Substitutions in an antibody Fv against a YwqK family antitoxin

The target is a YwqK family antitoxin from a toxin-antitoxin system of unclassified Flavobacteriales.

Target sequence: MKVFNYNSRHKIITGVIILFLAVYSFTGNRETTIYGTNGRIKQTGNIVNGKNHGKWIWYYSNGKKKMEGSFDMGLRVGEWKTYNQNEKIISSSFYQNDQLNGISTTWNSDGVIISKKKYINDKEVTTNYISSNR

The site lies mostly on strands, mixing aromatic and aliphatic side chains with serines and charged residues, and extends into neighbouring loops.

Starting Fv: VH: QVQLQESGPGLVKPSETLSLTCSVSGASSDFDAWIWIRQPAGKGLEWIGRFNDFGFTDYNPSLRSRVTMSVDTSKNQFSLKLTSVTAADTAVYYCARGVDLLLRPSAFDYWGQGTLVTVSS VL: DIQMTQSPATLSASVGDRVSITCRASQSISDNLAWYQQKPGKAPKLLIYKASSLQSGVPSRFSGSGSGSEFTLTISSLQPDDFAIYYCQQYDSKTYTFGQGTKVEIK

This is the structural model for those sequences.
Amino acid sequence: MKVFNYNSRHKIITGVIILFLAVYSFTGNRETTIYGTNGRIKQTGNIVNGKNHGKWIWYYSNGKKKMEGSFDMGLRVGEWKTYNQNEKIISSSFYQNDQLNGISTTWNSDGVIISKKKYINDKEVTTNYISSNR
Amino acid sequence: QVQLQESGPGLVKPSETLSLTCSVSGASSDFDAWIWIRQPAGKGLEWIGRFNDFGFTDYNPSLRSRVTMSVDTSKNQFSLKLTSVTAADTAVYYCARGVDLLLRPSAFDYWGQGTLVTVSS
Amino acid sequence: DIQMTQSPATLSASVGDRVSITCRASQSISDNLAWYQQKPGKAPKLLIYKASSLQSGVPSRFSGSGSGSEFTLTISSLQPDDFAIYYCQQYDSKTYTFGQGTKVEIK
Repeated sequence: MKVFNYNSRHKIITGVIILFLAVYSFTGNRETTIYGTNGRIKQTGNIVNGKNHGKWIWYYSNGKKKMEGSFDMGLRVGEWKTYNQNEKIISSSFYQNDQLNGISTTWNSDGVIISKKKYINDKEVTTNYISSNR
Repeated sequence: QVQLQESGPGLVKPSETLSLTCSVSGASSDFDAWIWIRQPAGKGLEWIGRFNDFGFTDYNPSLRSRVTMSVDTSKNQFSLKLTSVTAADTAVYYCARGVDLLLRPSAFDYWGQGTLVTVSS
Repeated sequence: DIQMTQSPATLSASVGDRVSITCRASQSISDNLAWYQQKPGKAPKLLIYKASSLQSGVPSRFSGSGSGSEFTLTISSLQPDDFAIYYCQQYDSKTYTFGQGTKVEIK
């Protein structure tokens, strides 16, 4: 759940201070961790020359993974996954150069695939096919 | 159910900065994107920019050099700044919400009521 | 930049009429197309998303069809509440673009 929460100014100030420190230190490769209002990690990853680089992970306030994926100097690459609040996968997509490129899959809350589509440079590719089980 | 409300000065002088705030209330989808759109009088809709919960930001290329969006999580607000305004920036400004499933843009299912900003001497 | 062209610009119709509005994209956008209704002095309201999916709370007389680069919004039996401006919008790329709008007015 995304929380725009007004009720804990000191925790939010702490999160803002940590973000400022991450931006302030443009001295090279830097691991960055941002904390939420409950003191748990909200997101973590590396910043290289001012850009997200390598593996990044975002978390719900309950500590479970919300999203993960990788950047190549600010551009999304490879597999990106999203999860529900019970850490069950709800989507998986492949990126190249910040564009969808590969298979994108979504799941319902029971873990059943509900959509599987192929993309090339952000465009869904339509394939002709006849299924014997139609 | 999400509710959005724009606020800010209705009159801005030319060459100055237009600043608007959108207040958000109600339940989140966990994968929200926050959007600004404008509509000059008697004209169509123009997207300004978007910002999602994960820090991904995209701006309309025609406005990118003048636009900044930001968020204030302590107040459940997100903001727009548009610099160096002219009379052409006079419009009704809307904030809106989308859901970035698959980390891609979506349609805008909730809109604020809009606020008129006039750029005049 | 993906251009969205709506036709007609203005449509005059009577209550009970079946009306259709066309939206064309300058390139394929798959089914990443939304339709909005805007009444005077009000914010746009989402009617249709993913080209043909009806938004919750929108009357069933509204329907959308099409894919690729050509899309249609249809109102099967026009009601007094439906006189408004309708916009299509693509959301296929990193940018959003809207059609120029179609005004549906009483004849």

Numbering is sequential along each chain shown. Antibody residues are labelled heavy or light, and all others belong to the target. Every structure and outcome is computed: a predicted interface score, rather than an experiment, judges each candidate. The comparison is always with the parent sequence, the best design so far.

1. Changing heavy leucine 102 to methionine leaves the score about level. In CDR-H3, the leucine packs against target Thr106 and makes a backbone hydrogen bond to Tyr95. Methionine keeps the bond but loses the packing, while a shift in pose gives heavy Leu101 a backbone hydrogen bond to Ser91. Loss and gain may cancel, and the parent sequence stays.

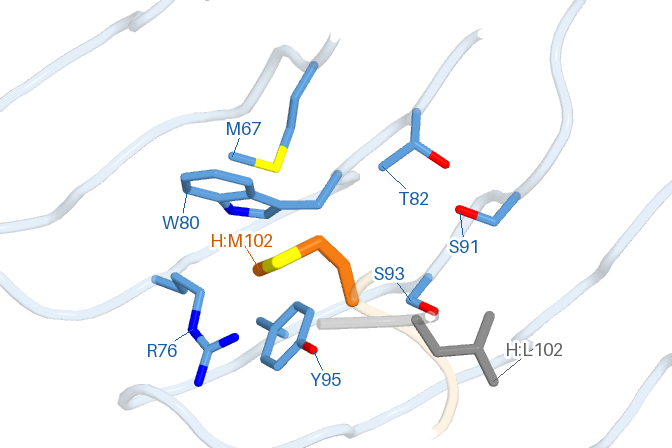
Heavy leucine 102 (old side chain, gray) to methionine (new, orange), with target residues in blue, including Trp80, Ser91 and Tyr95. Each close-up shows one of several predicted models, with close polar atoms joined by dashes; the text counts only contacts that most of the models share.

2. Heavy phenylalanine 31 to glutamine, together with heavy phenylalanine 54 to leucine, is far inferior by the score. The first ring, in CDR-H1, rests on target Lys66, Thr82 and Ile90, and the second, in CDR-H2, on Trp58, Lys66 and Met67. The candidate cannot be placed reliably on the target. Broad aromatic packing probably matters here, although neither substitution can be blamed individually.

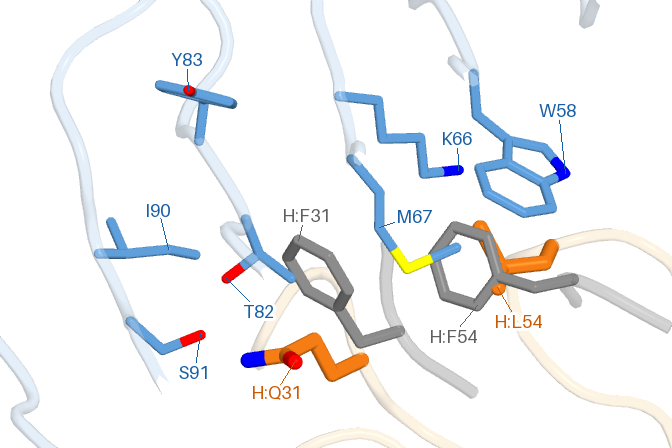
Heavy phenylalanine 31 to glutamine and phenylalanine 54 to leucine, near target Trp58, Lys66, Met67 and Ile90.

3. With heavy aspartate 30 to isoleucine, the candidate scores as markedly inferior. This CDR-H1 aspartate lies against target Tyr60 and forms a hydrogen bond to Gln85 and a backbone hydrogen bond to Lys66. Isoleucine has no side-chain hydrogen-bonding group, which may be the cost, but no dependable pose emerges to show it.

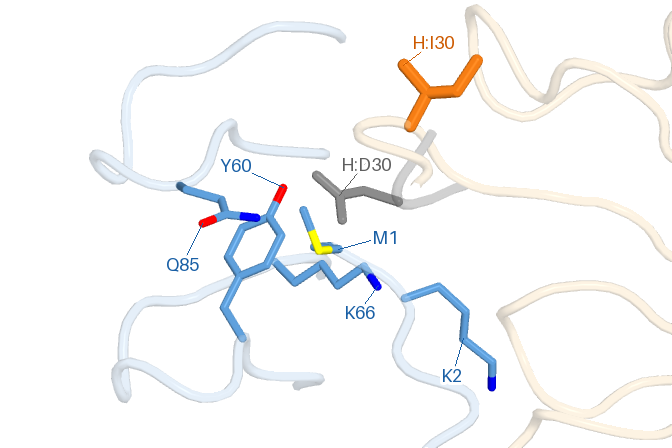
Heavy aspartate 30 to isoleucine, laid onto the parent's pose beside target Tyr60, Lys66 and Gln85.

4. Heavy serine 28 to aspartate makes no appreciable difference to the score. The pose moves, but neither side chain at this CDR-H1 position holds a steady contact with the target. The added charge finds no partner there, and serine is kept.

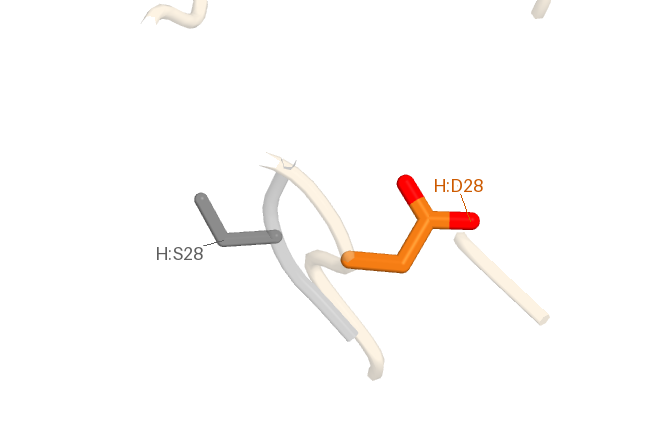
Heavy serine 28 to aspartate, with the old binder laid onto the new pose and no target residue near enough to draw.

5. At the same position, heavy serine 28 to leucine is superior by the score. Leucine makes no lasting target contact either, so contacts do not explain the gain. The pose shifts, and the larger hydrophobic side chain might influence how CDR-H1 sits. This candidate becomes the parent sequence.

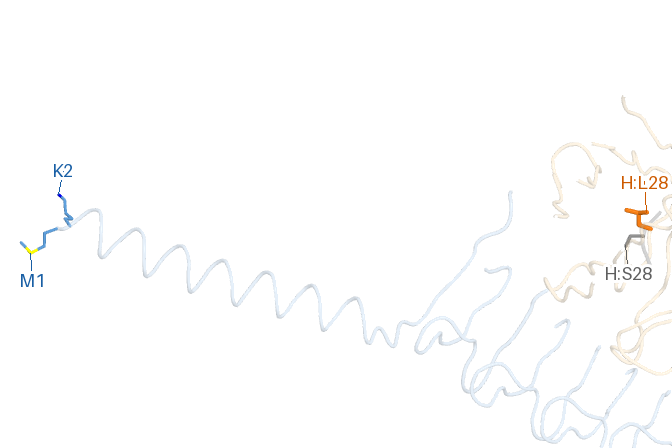
Heavy serine 28 to leucine, with target Met1 and Lys2.

6. Light lysine 94 to arginine proves inferior. The CDR-L3 lysine forms a salt bridge with target Asp98 while lying near the like-charged Arg76. Arginine only grazes Asp98, and in the altered pose heavy Leu102 leaves Thr106, while light Lys50 moves away from target Lys117. Conserving a charge does not guarantee its salt bridge, and lysine stays.

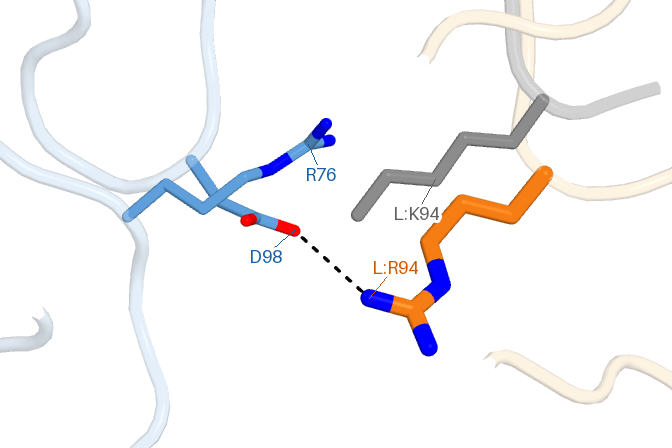
Light lysine 94 to arginine, with target Arg76 and Asp98.

7. Pairing heavy leucine 101 to isoleucine with heavy leucine 103 to phenylalanine gives a superior candidate. In CDR-H3, heavy Leu101 packs on target Ile90, whereas isoleucine just brushes Thr82 and Ser91. Heavy Leu103 contacts Met67, Trp80 and Thr82, with a backbone hydrogen bond to Arg76; phenylalanine instead lies against Met67, Arg76, Trp80 and Tyr95. As the pose adjusts, heavy Leu102 exchanges Thr106 for Met67, Trp80 and Lys81, and light Lys94 loses its salt bridge to Asp98. A ring plausibly suits this aromatic patch, but the credit cannot be divided. Both substitutions are carried forward.

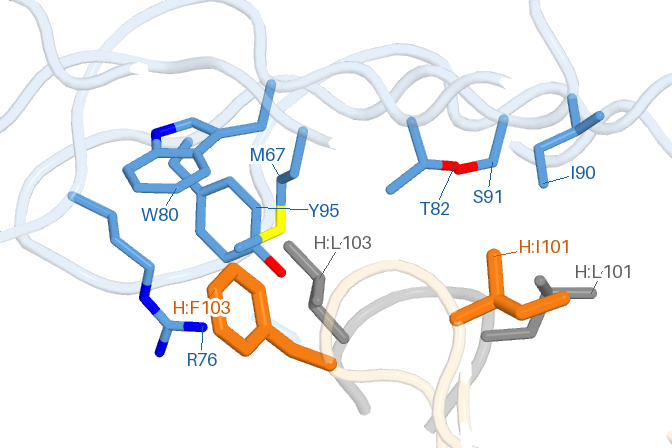
Heavy leucine 101 to isoleucine and leucine 103 to phenylalanine, among target Met67, Trp80, Ile90 and Tyr95.

8. Reverting heavy leucine 28 to serine is inferior by the score. Neither residue engages the target steadily, yet the pose changes and heavy Leu102 loses its packing on Met67. This suggests that heavy Leu28 acts indirectly, and it remains in the parent sequence.

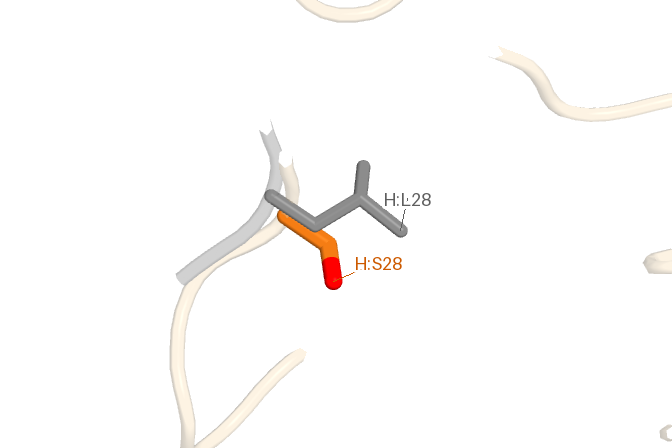
Heavy leucine 28 to serine, with no target residue close enough to show.

9. Heavy arginine 104 to leucine yields an inferior score. Both side chains at this CDR-H3 position pack against target Leu100 and Tyr119, but only arginine hydrogen-bonds to the tyrosine. The pose also moves. Hydrophobic contact alone seems a poor replacement for a long side chain with a polar tip, and arginine is retained.

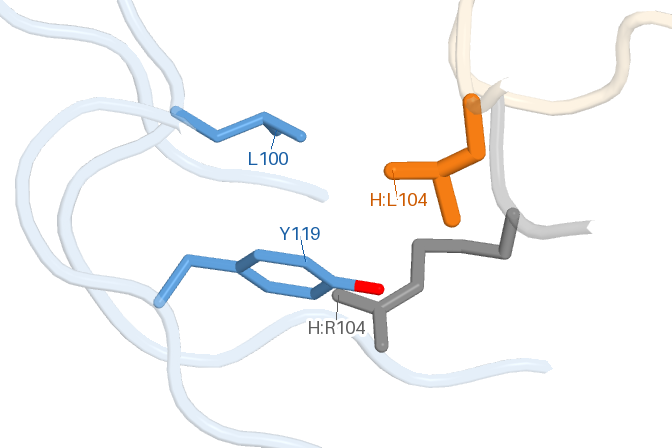
Heavy arginine 104 to leucine, beside target Leu100 and Tyr119.

10. The candidate carrying heavy glycine 55 to proline is far inferior. The CDR-H2 glycine makes only glancing contact with target Phe4, and proline has no stable contact. Wider losses accompany a change of pose: heavy Phe56 leaves Trp58, light Ser30 loses a hydrogen bond to Glu124, and light Asp31 loses a salt bridge to Lys117. Proline's restricted backbone may distort the turn between heavy Phe54 and Phe56. Glycine stays.

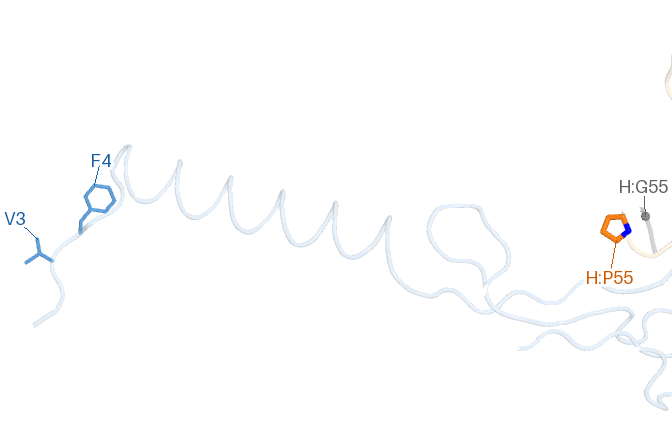
Heavy glycine 55 to proline, with target Val3 and Phe4.

11. Light tyrosine 96 to threonine comes out superior by the score. Neither residue at this CDR-L3 position touches the target consistently. In the new pose heavy Ile101 packs on Ile90, while heavy Leu102 gives up Met67 and Lys81 and light Ser30 loses its bond to Glu124. These changes do not clearly explain the gain, though a smaller side chain might leave CDR-H3 room to settle. Threonine joins the parent sequence.

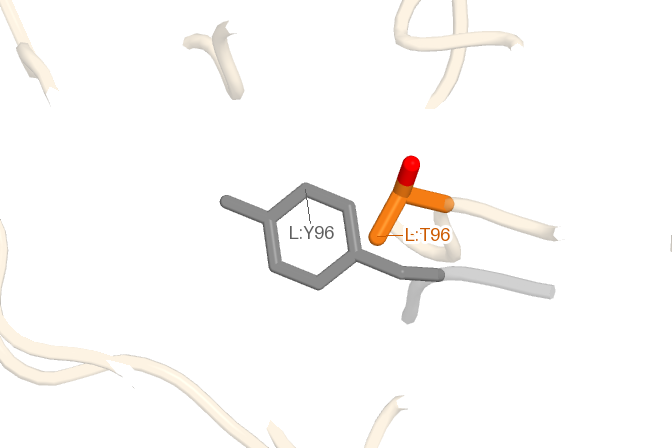
Light tyrosine 96 to threonine, with no target residue within drawing range.

12. For heavy leucine 102 to glutamate, the score is essentially unchanged. Leucine packs across target Trp80, Thr82, Ser91, Ser92 and Ser93. Glutamate instead hydrogen-bonds to Ser91, Ser93 and Tyr95, with a backbone bond to Arg76. Other contacts rearrange too: heavy Phe56 moves from Trp58 to Met67, which heavy Phe103 releases. This hydroxyl-rich surface appears to accept polar bonding in place of packing, but with no advantage, leucine is kept.

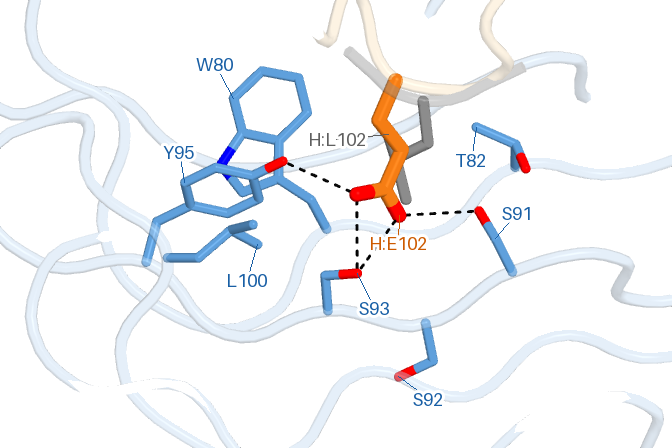
Heavy leucine 102 to glutamate, near target Trp80, Ser91, Ser93 and Tyr95.

13. Changing heavy isoleucine 101 to phenylalanine is inferior by a wide margin. Both residues pack on target Ile90, but with phenylalanine the pose shifts, heavy Leu102 loses Trp80 and Thr82, and heavy Asp30 stops packing on Gln85. A new backbone bond from heavy Leu102 to Tyr95 and packing of heavy Arg104 on Leu100 apparently fail to compensate. The ring may be too bulky for the loop to sit well, and it is not adopted.

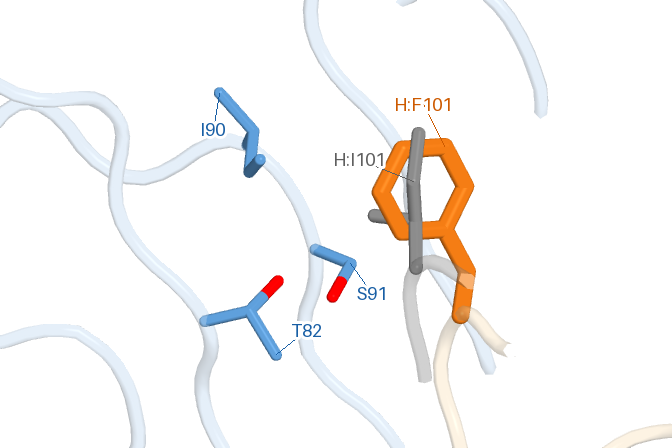
Heavy isoleucine 101 to phenylalanine, with target Thr82, Ile90 and Ser91.

14. Combining heavy leucine 28 to serine with light lysine 94 to arginine is inferior by the score. Heavy position 28 still lacks a steady target contact. Light Arg94 keeps the lysine's salt bridge to Asp122 and its proximity to Arg76, and adds a salt bridge to Asp98 and a hydrogen bond to that residue's backbone. Some packing is gained elsewhere, but it is lost between heavy Asp30 and Gln85, heavy Phe56 and Trp58, and heavy Ile101 and Ile90. Extra polar contacts therefore need not improve a design. Each substitution is inferior alone in an earlier parent, so both may contribute, and neither is kept.

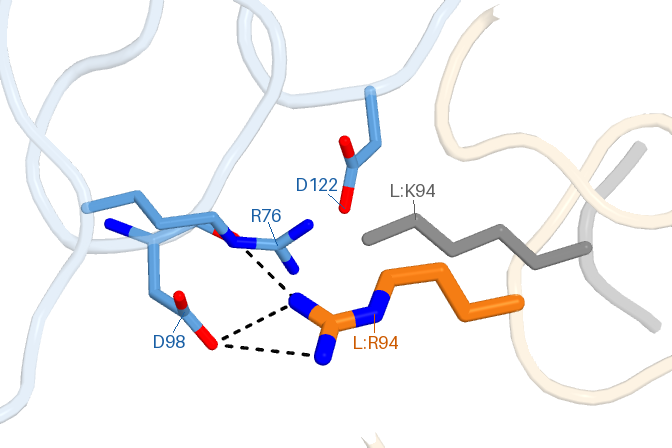
Light lysine 94 to arginine, with target Arg76, Asp98 and Asp122.

The best design is candidate 11, carrying heavy Leu28, Ile101 and Phe103 and light Thr96. It is far superior to the starting Fv by the score, and its interface is predicted with moderate confidence.

Final Fv: VH: QVQLQESGPGLVKPSETLSLTCSVSGALSDFDAWIWIRQPAGKGLEWIGRFNDFGFTDYNPSLRSRVTMSVDTSKNQFSLKLTSVTAADTAVYYCARGVDILFRPSAFDYWGQGTLVTVSS VL: DIQMTQSPATLSASVGDRVSITCRASQSISDNLAWYQQKPGKAPKLLIYKASSLQSGVPSRFSGSGSGSEFTLTISSLQPDDFAIYYCQQYDSKTTTFGQGTKVEIK

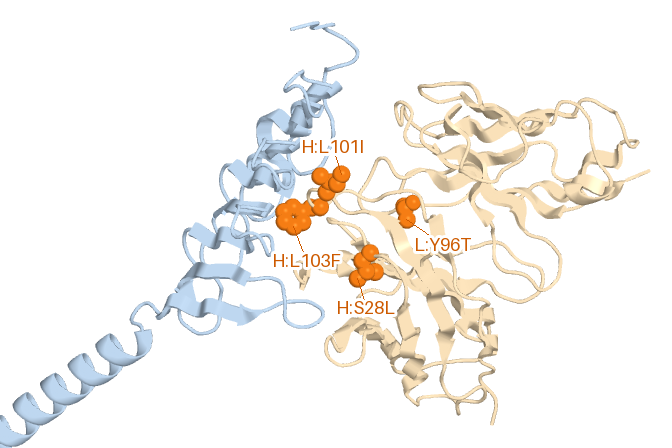
The final complex, with the target pale blue, the binder pale orange and side chains that differ from the start as orange spheres.

The predictions favor an interface carried mainly by the heavy chain. Aromatic rings at heavy 31, 54, 56 and 103 cover the surface around target Trp58, Lys66, Met67, Phe71 and Trp80. Hydrogen-bonding side chains are preferred at heavy 30, where aspartate meets target Gln85, and heavy 104, where arginine meets Ser104 and Tyr119. Heavy 101 suits a medium aliphatic residue against Ile90, while heavy 102 tolerates leucine, methionine or glutamate. At light 94, near target Asp122, lysine is favored over arginine. Leucine at heavy 28 and threonine at light 96 help without steady target contact. The changes to avoid, by these predictions, are replacing heavy Phe31 and Phe54 together, aliphatic residues at heavy 30 or 104, proline at heavy 55 and a bulky ring at heavy 101.